# Designing a minibinder for a Mut7-C RNAse domain-containing protein

The target is a Mut7-C RNAse domain-containing protein from Nitrospirota.

Target sequence: MQNSTEPRFIVDTNVGHLVRKLRMLGYDTLFVNPIDDADLLHRADQEGRIVISGDRRFFERRWIRSGRVRGLWIDTYRDPTTQLRRIVRTFGLKSGASFIRCLECNTLLLLKSKDAARGRVPPYVYETVAEYAYCPRCDQFFWEGDHVKRMRALIEKLSEDADPAG

Starting binder sequence: SEAQALVRQVRGVVARVPGLAPDKRAETERAIDELERTGTDEAALDLEILVLGLPSGTPEQAALKREAQELLAAYKRAVERARQ

Predicted structure:
Amino acid sequence: MQNSTEPRFIVDTNVGHLVRKLRMLGYDTLFVNPIDDADLLHRADQEGRIVISGDRRFFERRWIRSGRVRGLWIDTYRDPTTQLRRIVRTFGLKSGASFIRCLECNTLLLLKSKDAARGRVPPYVYETVAEYAYCPRCDQFFWEGDHVKRMRALIEKLSEDADPAG
Amino acid sequence: SEAQALVRQVRGVVARVPGLAPDKRAETERAIDELERTGTDEAALDLEILVLGLPSGTPEQAALKREAQELLAAYKRAVERARQ
């Protein structure tokens, strides 16, 4: 389980493609679309969130330059893996357990028994998957398929690269 | 000018906000001072963030907050018109 001192994020619209990846790593990641600059900075300050944005002008703002709000500029001309690596390295992010956070709405997921998923997932999934996560807000089950396994492997590699010992 | 009058009106509204903590009042008034002095987009953004942080838990607080927001939006429109 992650503790309350772990980084929390708010992600600007221009880098919304990073939201699901940060949530897959298990980090509380707020995304509001649309949102203007004042609302984004206000929410970041109020909730103690790190701003992730592709807009360089955010990082000229007094609220970020003074350190009142932490932020990281993302070069959107780089490939998405490089963008994610920069976040992982800057904040020392680690790969946690799968499916801590709903990729769609950020809600903490509930572990559910296989029986609870009966009739709620495709039959071929039910036949082969033993563990399920459930989002009570979306009313939706999640499981680790091949795509998720590949993404977790990538994220683990990015976390290892951030560790000097490893 | 229209922009200057609007900044004075924002100051008046903020002065009437009940229950505003002294440090938050001082911070907001400093942001108003900076906007009045410089007229910059950065100073306007700083004030906008602080106005979003005004208390709104009572009907009076909510009305004054909304009024400050509307005046600041009018300020931004006045500045944009002057640039054209």

All structures and outcomes here are predicted rather than measured, so real binding may differ.

## The binder's third helix

Is it true, as a colleague thinks, that the binder's L45H mutant binds more poorly than the starting design? Yes, it is predicted to bind far more poorly. Binder L45, in helix 3, rests against target D37, A38 and R61, and with histidine there the binder has no reliable placement. In this setting, a polar ring may be a poor replacement for leucine's packing.

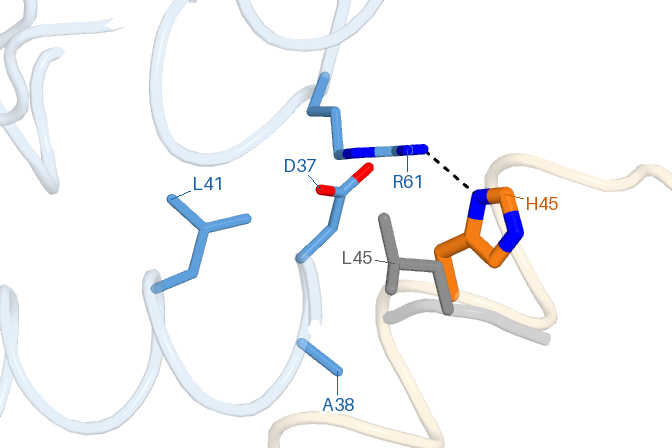
L45H beside target D37, A38, L41 and R61, with the old side chain in gray, the new one in orange and target residues in blue. In every panel, a dashed line is a polar contact in that particular model; some don't hold up in repeat predictions, and the text doesn't count them.

Suppose we order I49M: does it bind better or worse than the parent sequence, still the starting design? Worse; predicted binding drops sharply. Binder I49 nestles among target A38, L41, H42 and W63, a largely hydrophobic patch. The mutant yields no trustworthy complex, which suggests that the patch needs isoleucine's compact, branched shape as well as its greasiness.

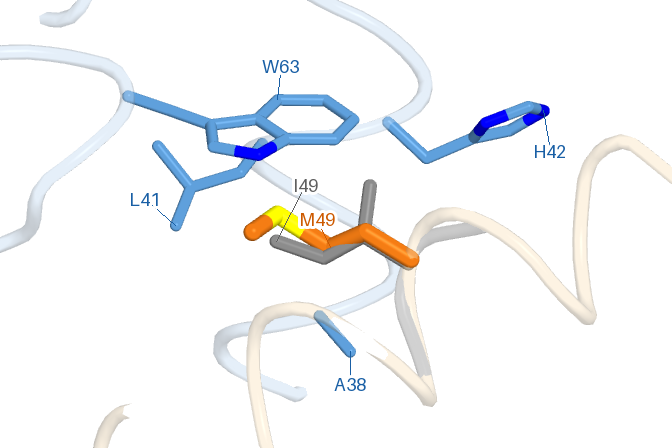
I49M with target A38, L41, H42 and W63.

What do L45V and G53L together do to affinity? They greatly reduce it in the prediction. Valine shortens the binder side chain that reaches target D37, A38 and R61, while leucine adds bulk where binder G53 grazes target H42. Lost packing or crowding could be responsible, but the mutant's position is too uncertain to tell.

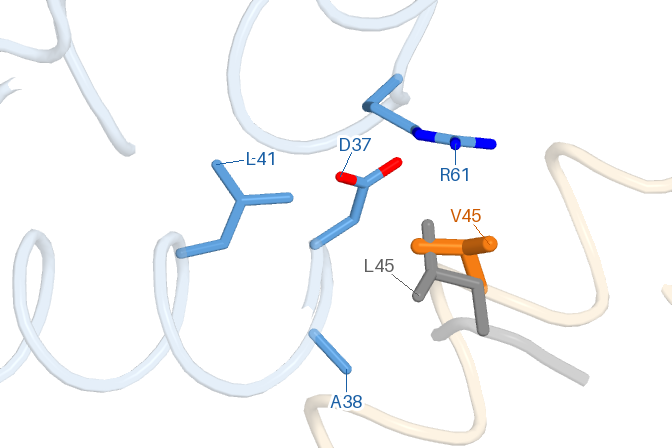
L45V with target D37, A38, L41 and R61.

## Around target R62 and R68

What outcome should we expect from K24F with D46I? Probably much diminished binding. Binder K24, in helix 2, lies near the similarly charged target R68, and binder D46 forms a salt bridge with target R62. No convincing complex emerges, so losing the bridge may outweigh any relief from repulsion, though neither substitution is tested alone.

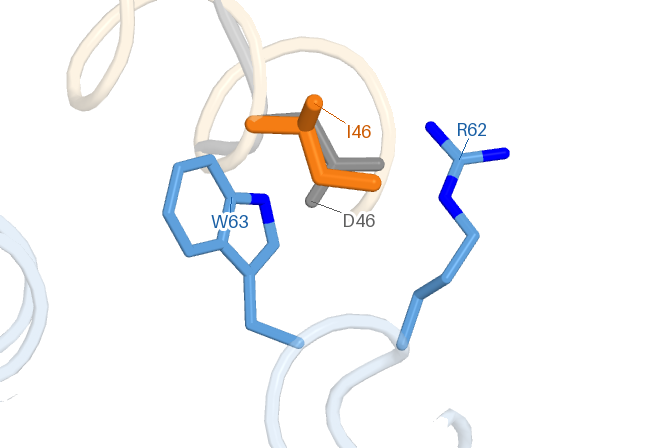
D46I with target R62 and W63, the mutant laid onto the earlier design's pose.

Would a colleague be right to say that D46R binds more poorly than the parent sequence? Yes, predicted binding is weaker. The salt bridge to target R62 disappears, the binder sits differently, and its new arginine finds no lasting partner. A positive charge plausibly suits this site less well than an acid, and we keep the starting design.

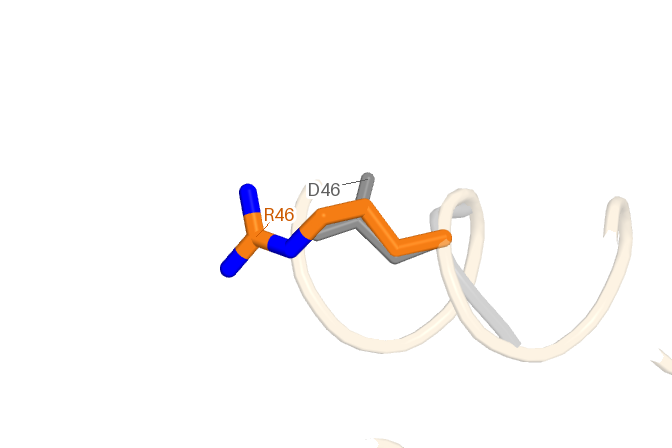
D46R, with the old binder laid onto the new pose and no target residue close enough to draw.

If we order K24W with E34D, do we get better or worse binding? Better; modelled binding improves. Tryptophan removes the binder's positive charge near target R68 and brushes target D45, W63 and R68. Further along helix 2, E34 has no steady partner, whereas the shorter D34 forms a salt bridge with target R62. Either change could supply the gain, and both enter the parent sequence.

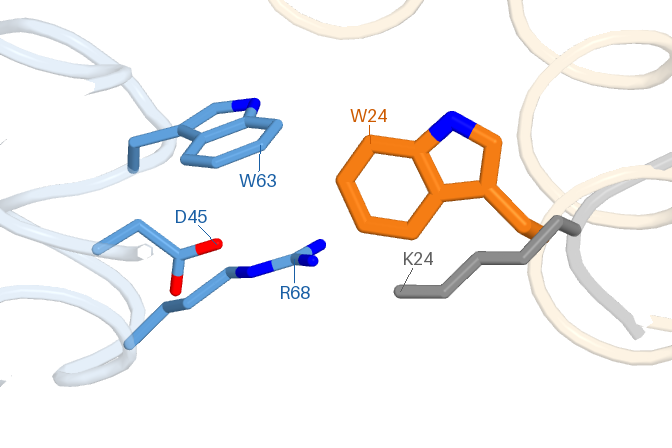
K24W with target D45, W63 and R68.

## Helix 3 against target A38, H42, R61 and W63

Here is a basic question: what do E42D and A52 in place of L52, that is L52A, do to affinity? They raise predicted affinity. Binder D42 still leans on target R62, though without the hydrogen bond that E42 makes to its backbone. Binder A52 keeps leucine's contacts with target A38 and D39 but lets go of target H42, which binder W24 now lies against.

Meanwhile binder L45 leaves target D37 and A38, and binder E48 is no longer near the like charge of target D36. The smaller side chains may let the binder settle more comfortably. We carry both forward without being able to divide the credit.

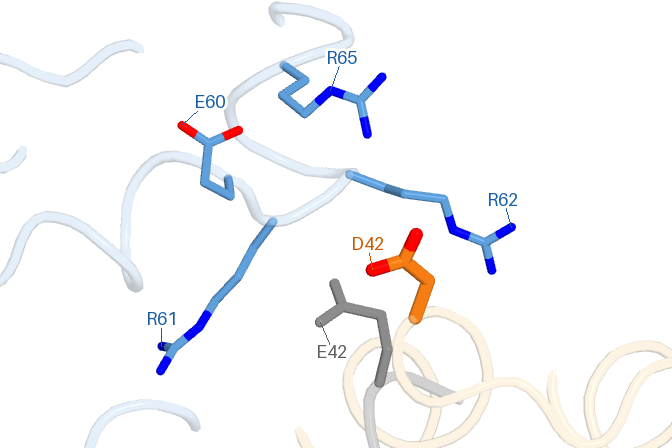
E42D with target E60, R61, R62 and R65.

What is the expected result of L50V with A52L? Probably a large loss of binding. In the parent sequence, L50 meets target W63 and A52 meets target A38 and D39, but the mutant cannot be placed with confidence. Valine may fall short of the tryptophan ring, and restoring leucine at 52 may disturb the new fit.

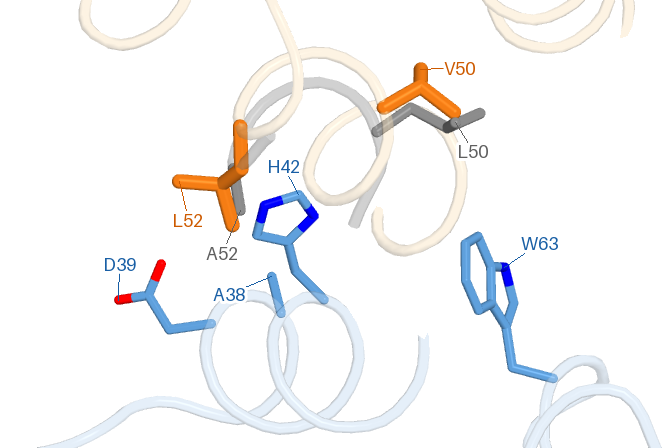
A52L and L50V with target A38, D39, H42 and W63.

Is a colleague correct that I49L with L50Q weakens binding? Yes, and by a wide margin in the prediction, which finds no dependable arrangement. Binder I49 fits against target A38, L41, H42 and W63, and binder L50 shares that tryptophan. Moving the branch at 49 may spoil the fit, while a polar amide at 50 probably covers the ring less well.

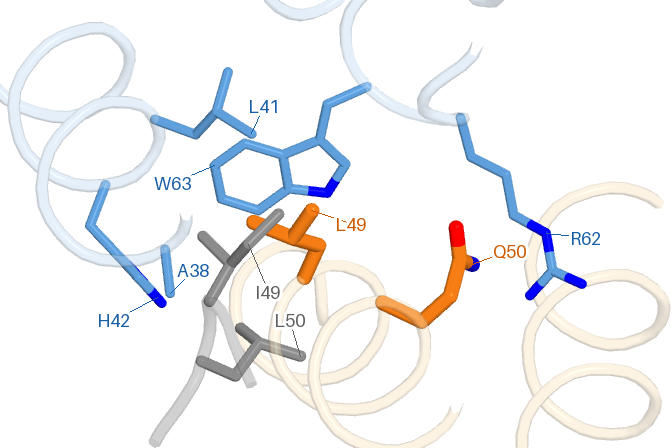
I49L and L50Q with target A38, L41, H42, R62 and W63.

Would a mutant carrying E27H and I49Y bind better or worse than the parent sequence? Far worse, as computed. Binder E27 pairs with target R68, a salt bridge that histidine cannot supply, and tyrosine brings a large ring to the patch around target L41 and W63. Either could explain why no clear binding mode appears.

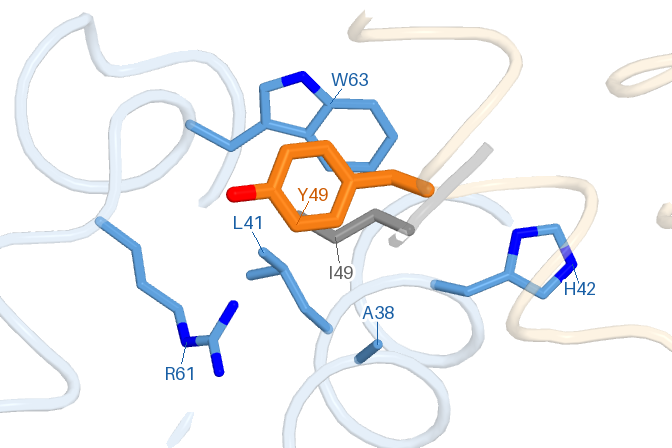
I49Y with target A38, L41, H42, R61 and W63.

What does L45H do to affinity in the present parent sequence? It raises predicted affinity, and we keep it. Here binder L45 contacts only target R61, and histidine preserves that contact. Elsewhere, binder D46 gains contact with target W63, and binder I49 loses contact with target A38.

These shifts do not clearly explain the gain. Recall, though, that the same substitution fares badly in the starting design, where leucine also lies against target D37 and A38. With those contacts already gone, replacing it may cost less. The value of a substitution depends on the sequence around it.

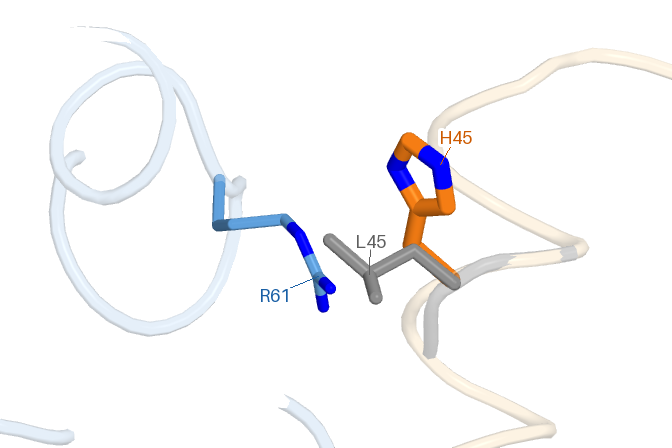
L45H with target R61.

What should we expect from E27Q with I49L? Probably much weaker binding, with no well-defined complex. Glutamine keeps roughly the shape of binder E27 but lacks the charge that pairs with target R68. Leucine reshapes the side chain facing target L41, H42 and W63. Both look conservative, yet together they are poorly tolerated.

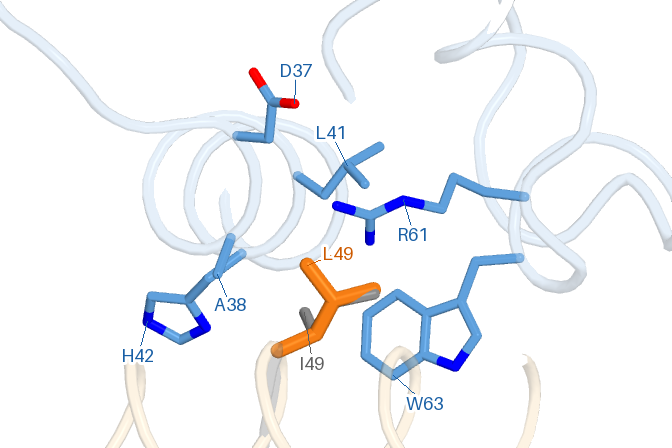
I49L with target D37, A38, L41, H42, R61 and W63, the mutant laid onto the earlier design's pose.

Is it true that H45L with A52L binds more poorly than the parent sequence? Yes, predicted binding falls a long way. The restored leucines recover their old contacts, L45 with target D37, A38 and R61, and L52 with target A38, D39 and H42. But binder W24 loses target H42, and binder E48 returns to target A38 and the like charge of target D36.

Binder D42 also gives up its contact with target R62 and a salt bridge with target R65, pairing with target R61 instead. The leucines seem to gain local packing at the expense of a better overall arrangement.

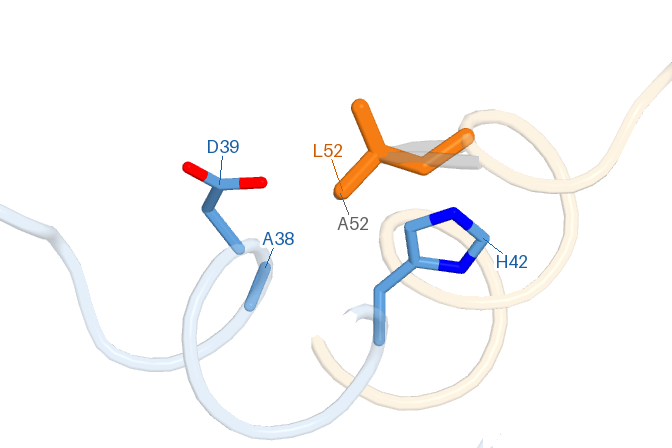
A52L with target A38, D39 and H42.

## The target's arginines and their neighbors

If we order D42E with L50F, does binding get better or worse? Much worse in the prediction, with the binder's placement left unresolved. Binder D42 lies against target R62 and bridges to target R65, and a longer acid may overshoot. Phenylalanine may also be too bulky where binder L50 meets target W63.

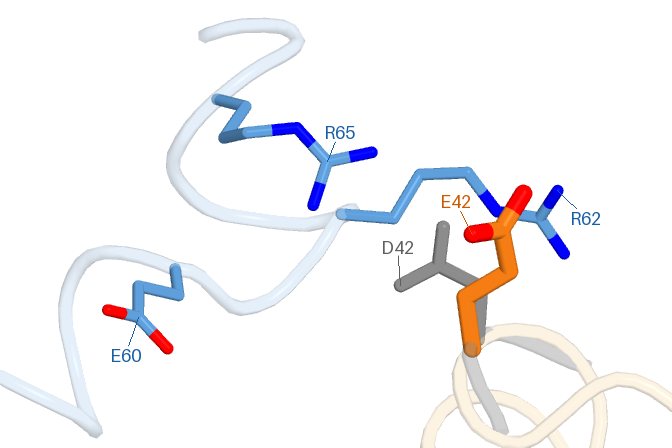
D42E with target E60, R62 and R65, the mutant laid onto the earlier design's pose.

And what do E27K and D34W do to affinity? They sharply reduce computed affinity. These acids on binder helix 2 form salt bridges with target R68 and R62, respectively. Reversing one charge and replacing the other with a bulky ring presumably removes that attraction, and no credible complex remains.

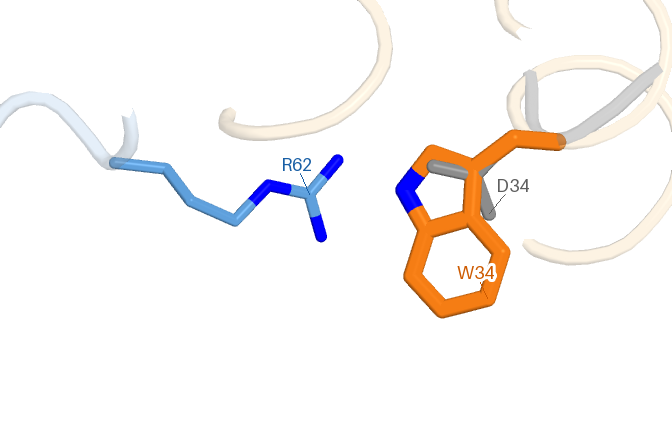
D34W with target R62, the mutant laid onto the earlier design's pose.

What is the likely outcome of D42W with G53T? Binding is expected to diminish greatly. Tryptophan cannot maintain binder D42's salt bridge with target R65, and threonine adds a branched side chain where binder G53 skims target H42. Lost charge and crowding are both plausible, but there is no reliable structure to distinguish them.

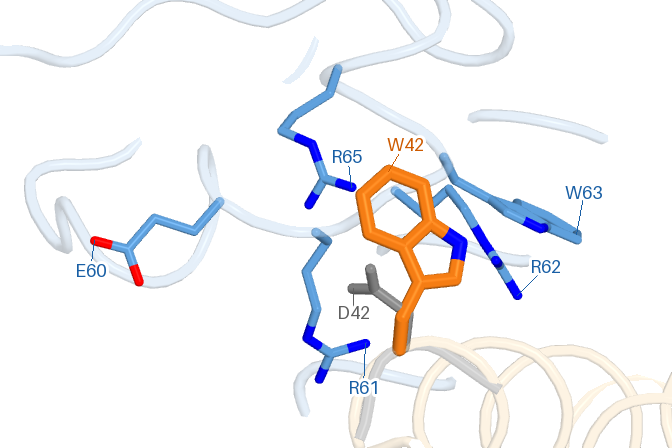
D42W with target E60, R61, R62, W63 and R65, the mutant laid onto the earlier design's pose.

## The whole interface

The best design carries K24W, E34D, E42D, L45H and L52A. It is predicted to bind far better than the starting design, with a confidently modelled interface.

Final binder sequence: SEAQALVRQVRGVVARVPGLAPDWRAETERAIDDLERTGTDDAAHDLEILVAGLPSGTPEQAALKREAQELLAAYKRAVERARQ

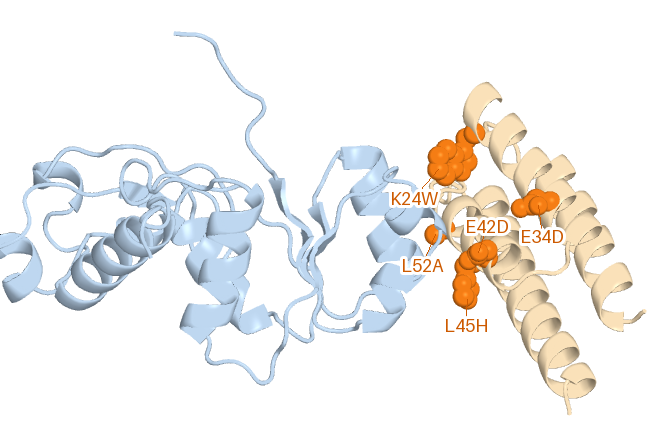
The final complex, with the target in pale blue, the binder in pale orange and side chains that differ from the start as orange spheres.

So what does this target want from a binder? The predictions favor acids facing its arginines: binder E27 for target R68, binder D34 and D46 for target R62, and binder D42 for target R65. Beside these they favor closely fitted hydrophobic side chains, with binder I49 against target L41, H42 and W63, binder L50 against target W63, and binder W24 against target H42. They also favor a small alanine at binder position 52, facing target A38 and D39, and histidine at binder position 45 against target R61 once the other retained substitutions are present.

The clearest things to avoid are arginine at binder position 46 and methionine at 49, and every other mutant that replaces I49 also fares badly. The predictions likewise disfavor removing the binder's other bridging acids, replacing L50, or enlarging A52 or G53, although those warnings rest on paired substitutions whose separate effects are unknown.